# Nanobody edits at the surface of a SnoaL-like domain

An asparagine on a helix is the most distinctive residue of this site on the target, a SnoaL-like domain protein from Mycobacteriaceae. The starting nanobody meets it with CDR1, CDR2 and the framework. Every structure and binding outcome described here is a computational prediction, not a measurement.

Target sequence: MSTPQDNANTVHRYLEFVAKGQPDEIAALYADDATVEDPVGSEVHIGRQAIRGFYGNLENVQSRTEVKTLRALGHEVAFYWTLSIGGDEGGMTMDIISVMTFNDDGRIKSMKAYWTPENITQR

Starting nanobody: QLQLVESGGGLVQAGGSMRLSCAASGFILFAEMGWHRQAPGKQRELVAKIDGSITDYDDSVKGRFTISRDNTKNTVYLQMNSLKVEDTAVYYCAAKLPWDPGGDPYWGQGTQVTVSS

Predicted starting complex, target first:
């Protein structure tokens, strides 16, 4: 049975794979029937195959991820984090709030990301 | 401001091949990218689209056209093989942004493809 600490650890692993642009590794963290809504209000990707397809947007994109605040409680983790792409000049940073829910086996059951263009800063 | 610039169009004989490029000047992470075309006197029609690793094609081009994306170059491509006179059109790059799924796409200015017999 996955603990809140186990779930928080999975979020950190998720963010490491995001930073490395590794969509196969990201998708492997999700349950077979998981959902991704990123950002909230957009098309919901249902199932590991569709989720892998969606994360193809990150394939081979090198970035930096940083958790600003994270709360793991029950079967959910809410976290505020940043995604930075590019160098100090000409790059960009996204400020994102995400919520993940987890199955008892520690796989991600659902993920919602909250961001709009107002949360994107160009350097 | 997101800007899309198409290139690679021109004159080609039927049966030939051509590759179109669409370079984006803004960040398009998670955008659904697509190619549309408009022949003289006709409405603009979807040719191909790509979202992450998932592609979709109009039936008239399946097996002949391939859409692809190079995230390191912020560029989307349309490889067009076995070209037919009917493929003659202005080809437009489009980006549908994930935070506005019902909104209008961003469009490039278009590039002319002319297929001669």

Numbering runs sequentially along each chain, without an antibody scheme. The asparagine, target N57, forms hydrogen bonds with binder G52, R69 and N71, while binder S53 bonds to target R52 and G53. Binder L29 and F30 rest against the same helix. Beyond it, binder F27 lies on target M92 and M94, and binder W99 on target W115 and P117.

All edits are in the binder. Each mutant is made from, and compared with, the working design, meaning the best one so far.

## 1. A31Y

A31Y leaves the ranking about the same and is not kept. This CDR1 alanine only grazes target N57, and the tyrosine finds no steady partner. Nearby, binder F30 loses its packing on the helix while F27 and L29 gain contacts, changes that may offset each other.

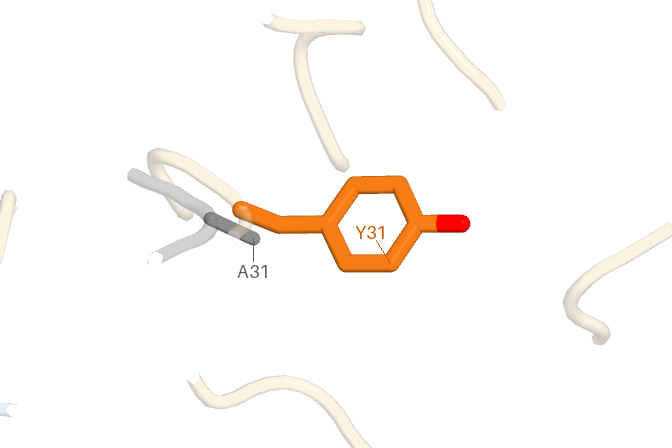
A31Y, with no target residue near enough to draw; close-ups show the old side chain in gray, the new in orange and target residues in blue. These views use one predicted model apiece and draw its polar contacts as dashes; the text follows the consensus of the predictions, so the two can differ.

## 2. G52Y

G52Y comes out far behind in the prediction. The CDR2 glycine bonds through its backbone to target N57, whereas the mutant cannot be placed reliably on the target. Such a close approach to the helix probably leaves no room for a ring.

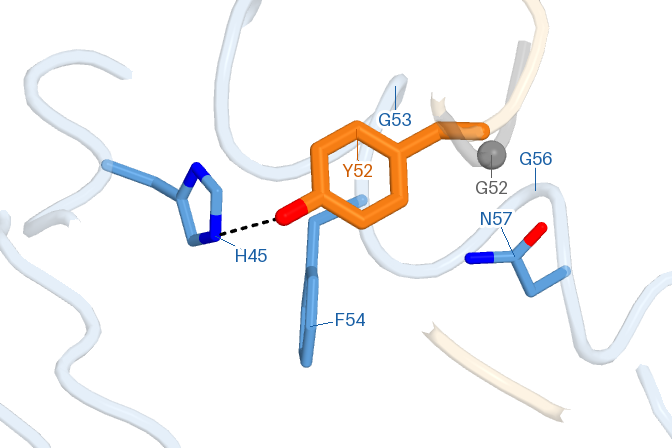
G52Y beside target G53, F54 and N57.

## 3. G52I/P98T

G52I/P98T ranks far lower. The edits replace the glycine at target N57 and the CDR3 proline on target P39, and no dependable binding geometry emerges. Crowding at binder position 52 would fit the G52Y result, although the threonine may contribute.

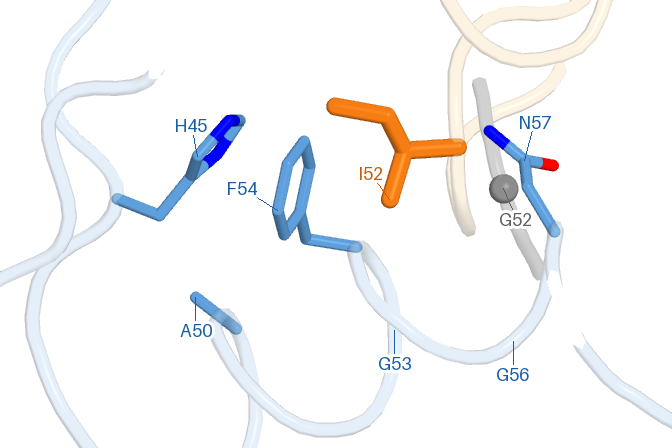
G52I beside target G53, F54 and N57.

## 4. F27Y

With F27Y, predicted binding is essentially unchanged, so phenylalanine stays. The CDR1 ring still lies on target M92, but trades M94 for I120 and Q122 and forms a hydrogen bond to the glutamine. That bond may only repay the cost of taking polar groups out of water.

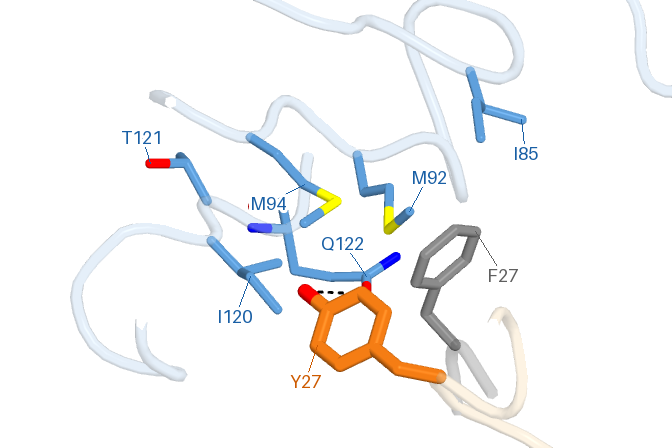
F27Y among target M92, M94, I120 and Q122.

## 5. D51S

D51S is predicted to bind more tightly and becomes the working design. The CDR2 aspartate sits near target E43, putting negative charges close together, whereas the neutral serine merely brushes target G53. Relief of repulsion is the likely benefit, and it comes despite the loss of the bond from binder R69 to target N57.

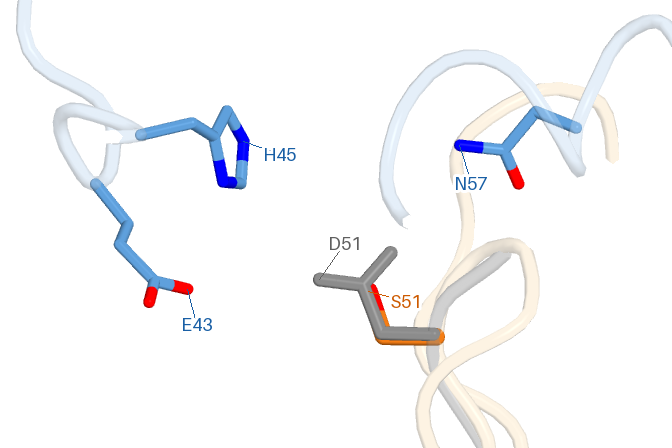
D51S near target E43, H45 and N57.

## 6. W99Y

W99Y ranks level with the working design and is set aside. Tyrosine lies against target W115 and P117 just as the CDR3 tryptophan does, suggesting that a smaller aromatic ring is enough for this patch.

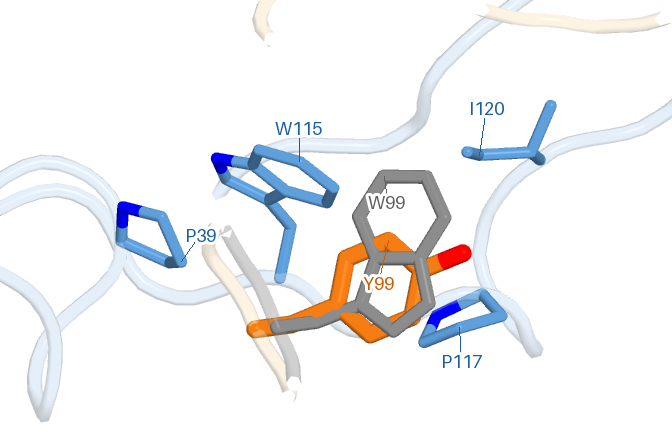
W99Y with target P39, W115 and P117.

## 7. F27V/L29V/F30L

F27V/L29V/F30L is predicted to bind far more weakly. Binder V27 keeps target M92 but loses I85, and V29 only skims the helix. Binder L30 makes glancing contacts where phenylalanine fits against target F54, N57, L58, M94 and W115. The smaller CDR1 side chains remain hydrophobic but probably underfill the surface, though their separate effects are unknown.

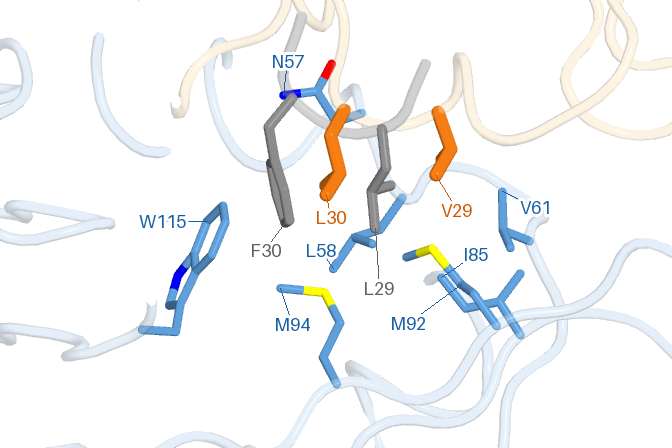
F30L and L29V with target N57, L58, I85 and M94.

## 8. S53I/P98M

S53I/P98M falls far behind in the prediction. The CDR2 serine bonds to target R52 and the backbone of G53, and the proline rests on target P39; the mutant has no trustworthy placement. Isoleucine adds bulk and lacks a hydroxyl, which may disturb the fit to the helix, but either edit could be responsible.

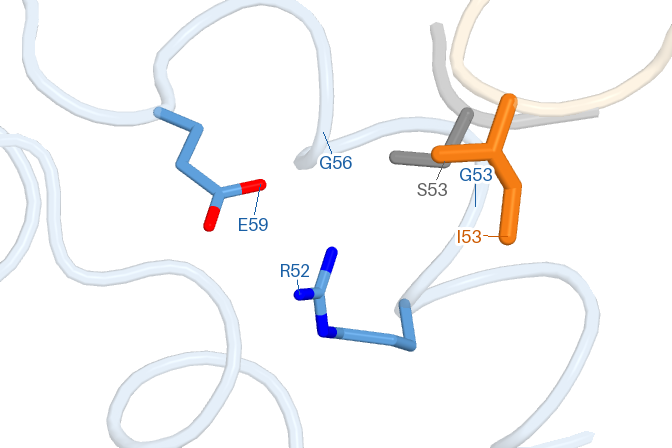
S53I beside target R52, G53 and G56.

## 9. L97Q/P98S/W99Y

L97Q/P98S/W99Y comes out ahead in the prediction, and all three CDR3 edits are carried forward. Binder position 97 has no steady contact before or after. Binder S98 touches target P39 more lightly than proline does, and Y99 keeps target W115 and P117.

The contacts do not explain the gain. Since W99Y alone is neutral, the more polar residues at 97 and 98, or the combination, may suit the loop better.

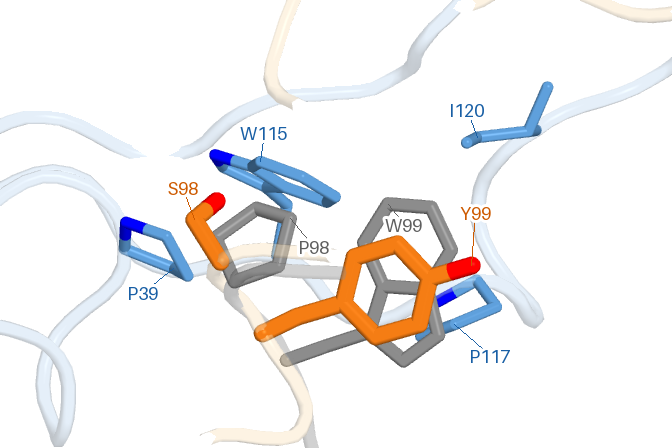
W99Y and P98S with target P39, W115 and P117.

## 10. F30R/S98H/Y99V

For F30R/S98H/Y99V, the ranking is far lower. The edits remove the rings that meet target M94, W115 and P117, and the modelled complex becomes uncertain. A charged arginine plausibly suits this nonpolar surface poorly, but its effect is not isolated.

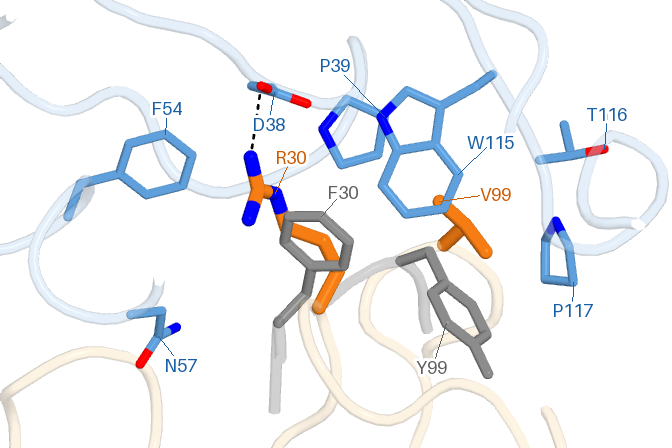
F30R and Y99V with target F54, W115 and P117.

## 11. F30H/S98L

Much weaker binding is predicted for F30H/S98L. Binder H30 keeps target W115, gains F54 and a hydrogen bond to D38, and loses M94. Binder L98 scarcely reaches target S42, and binder L29 comes off target L58. The new polar bond may be poor compensation for lost hydrophobic packing, or a largely unpartnered leucine may carry a cost.

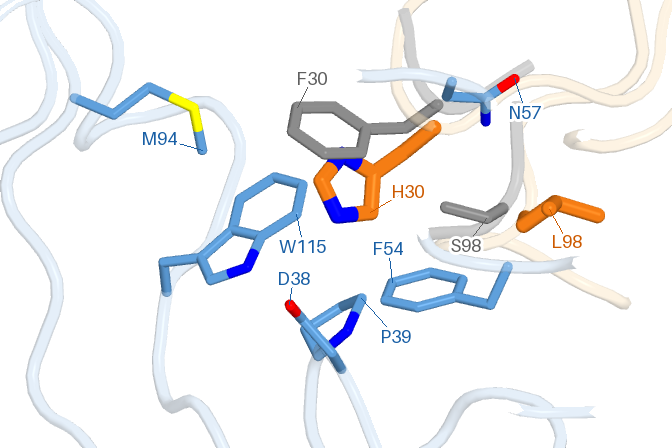
F30H and S98L with target D38, F54, M94 and W115.

## 12. G102D

G102D makes no appreciable difference to the ranking and is not adopted. Neither residue at this CDR3 position holds a contact with the target, which probably explains why the added charge is tolerated.

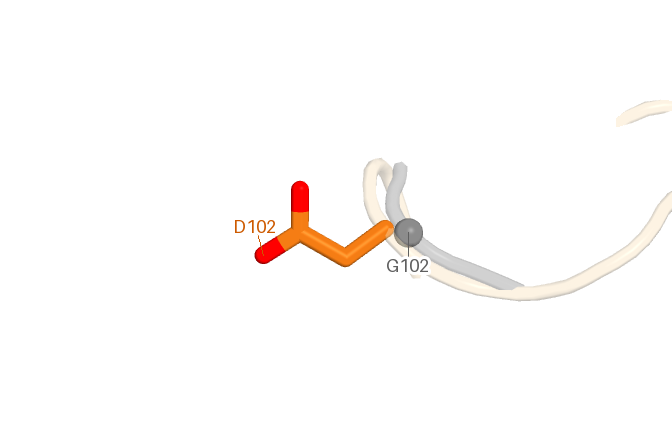
G102D, with no target residue close enough to draw.

## 13. I54E/S98V/Y99I

I54E/S98V/Y99I ranks far below the working design. In CDR2, isoleucine packing on target G53 gives way to a glutamate that hardly reaches the helix. Binder V98 makes only light contacts, while I99 still meets target W115 and P117. Losing nonpolar cover on the helix, or the flat ring at 99, could account for the drop.

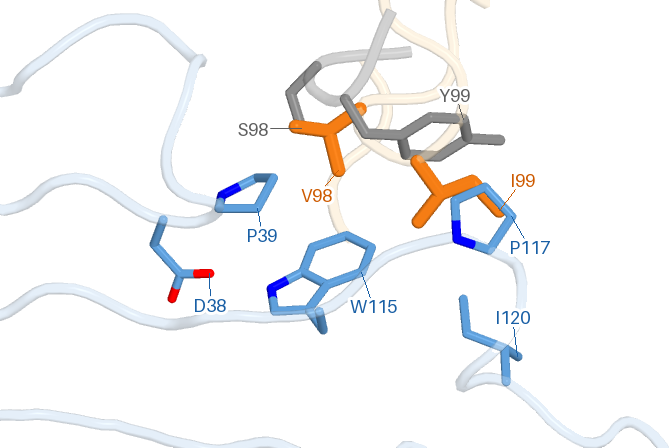
Y99I and S98V with target P39, W115 and P117.

## 14. F27H/F30Y

The prediction puts F27H/F30Y far behind. Binder H27 stays on target M92, and Y30 keeps target M94 and W115 while adding F54 and a hydrogen bond to D38. The contacts alone do not account for the loss. Histidine may be too polar a partner for methionine, or enclosing the target's aspartate may be costly.

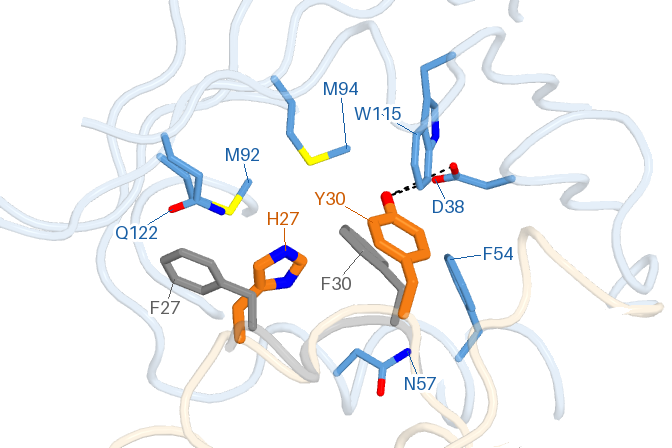
F30Y and F27H with target D38, M92, M94 and W115.

## 15. S53L/S98D/Y99N

S53L/S98D/Y99N is expected to bind much more weakly. It gives up the serine that bonds to target R52 and the ring on target W115 and P117, and adds an acid near the loop carrying target D38. Any of these could hurt, and the placement is too uncertain to say which.

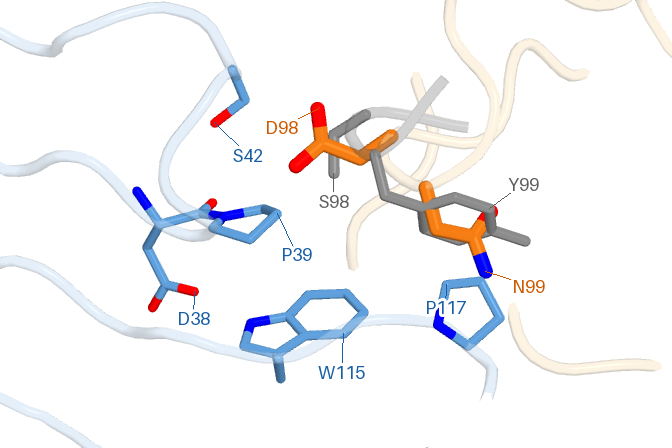
Y99N and S98D laid onto the working design's pose, with target D38, W115 and P117.

## 16. S51F/G52R/Y99T

S51F/G52R/Y99T ranks much lower. Large side chains replace small CDR2 residues beside target G53 and N57, position 99 loses its ring, and no reliable complex results. Crowding at the helix would be consistent with the other G52 mutants.

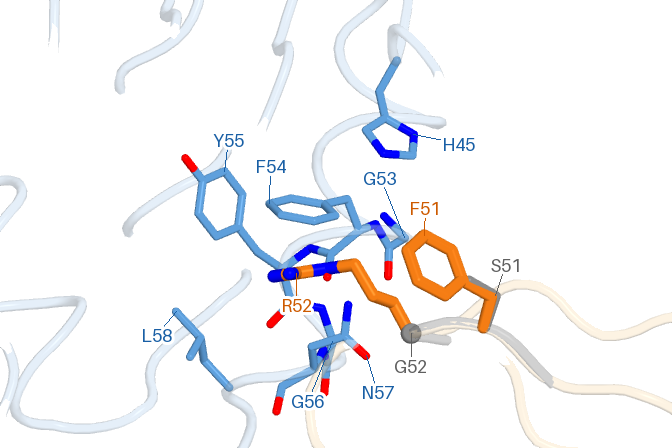
G52R and S51F laid onto the working design's pose, with target G53, F54 and N57.

## 17. M33L

M33L comes out about even, so the working design stands. Neither side chain at this CDR1 position steadily touches the target. The bond from binder R69 to target N57 returns without evident benefit.

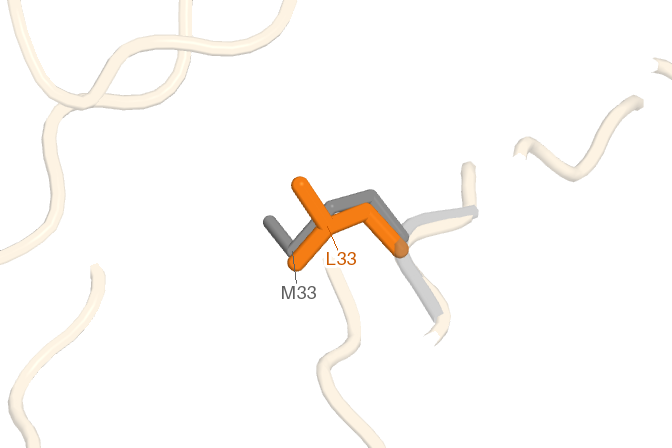
M33L, with no target residue near enough to show.

## 18. S53T

S53T is predicted to bind far more weakly. Threonine preserves the backbone bond to target G53 but loses the hydrogen bond to target R52. Both side chains carry a hydroxyl, so the extra methyl group probably prevents it from taking up the same position.

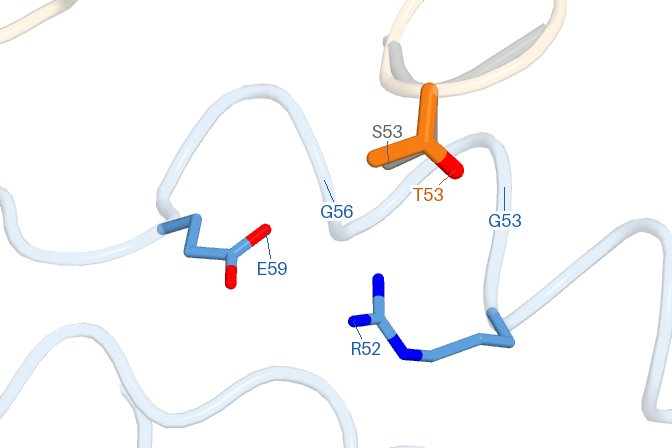
S53T beside target R52, G53 and G56.

## 19. F30Y/M33L

F30Y/M33L ranks higher, and both edits are kept. Binder Y30 retains target M94 and W115 and extends onto F54, N57 and L58, bridging the helix and the neighbouring hydrophobic surface. Binder L33 has no steady contact, and R69 again bonds to target N57.

M33L alone is neutral and also restores that bond, so the tyrosine probably supplies the gain, perhaps with help from the leucine. In F27H/F30Y, the loss may then stem from H27, or from the different seating that bonds Y30 to target D38.

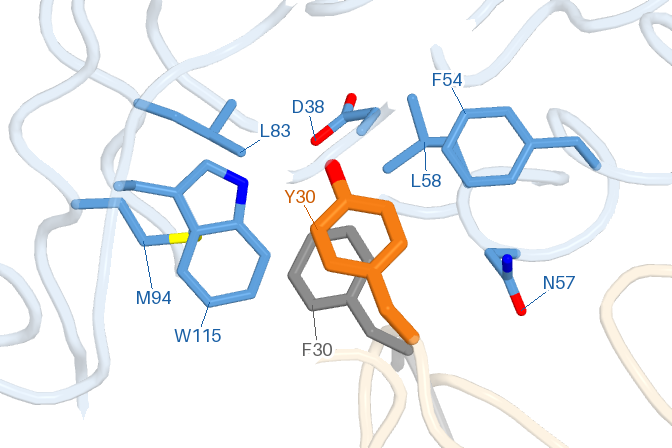
F30Y among target F54, N57, L58, M94 and W115.

## The final design and what the target favors

The best design carries F30Y/M33L/D51S/L97Q/P98S/W99Y. It ranks far higher than the starting nanobody, and its interface is predicted with confidence.

Final sequence: QLQLVESGGGLVQAGGSMRLSCAASGFILYAELGWHRQAPGKQRELVAKISGSITDYDDSVKGRFTISRDNTKNTVYLQMNSLKVEDTAVYYCAAKQSYDPGGDPYWGQGTQVTVSS

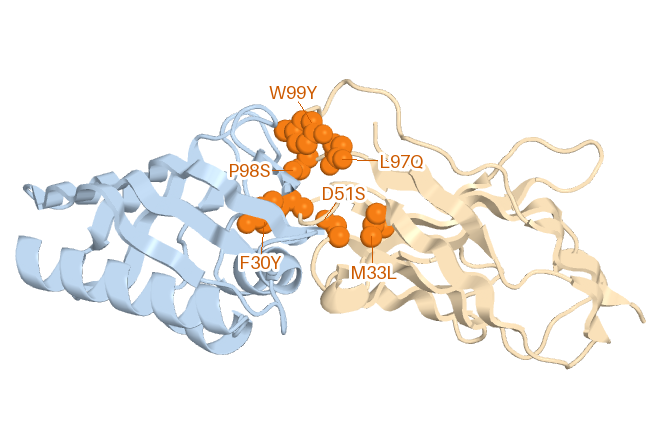
The final complex, with the target in pale blue, the binder in pale orange and side chains that differ from the start as orange spheres.

The predictions favor aromatic side chains over the target's hydrophobic surface. Phenylalanine or tyrosine suits binder position 27, against target M92. Tyrosine does best at position 30 when accompanied by F27 and L33, with binder L29 covering target L58. Tyrosine or tryptophan serves at position 99, on target W115 and P117. Mutants with aliphatic residues, histidine or other strongly polar residues at these aromatic positions all rank far lower, although each carries several edits.

Along the target helix, the predictions favor a close fit by small CDR2 residues: binder G52 at target N57, binder S53 at target R52 and G53, and a neutral serine at 51 near target E43. Binder I54 adds nonpolar cover, and framework R69 and N71 add hydrogen bonds. In CDR3, Q97 and S98 are favored as part of a combination, despite little contact.

The changes to avoid are an acid at binder position 51, added bulk at 52 or 53, and trading hydrophobic packing for a new hydrogen bond, which brings no predicted gain here.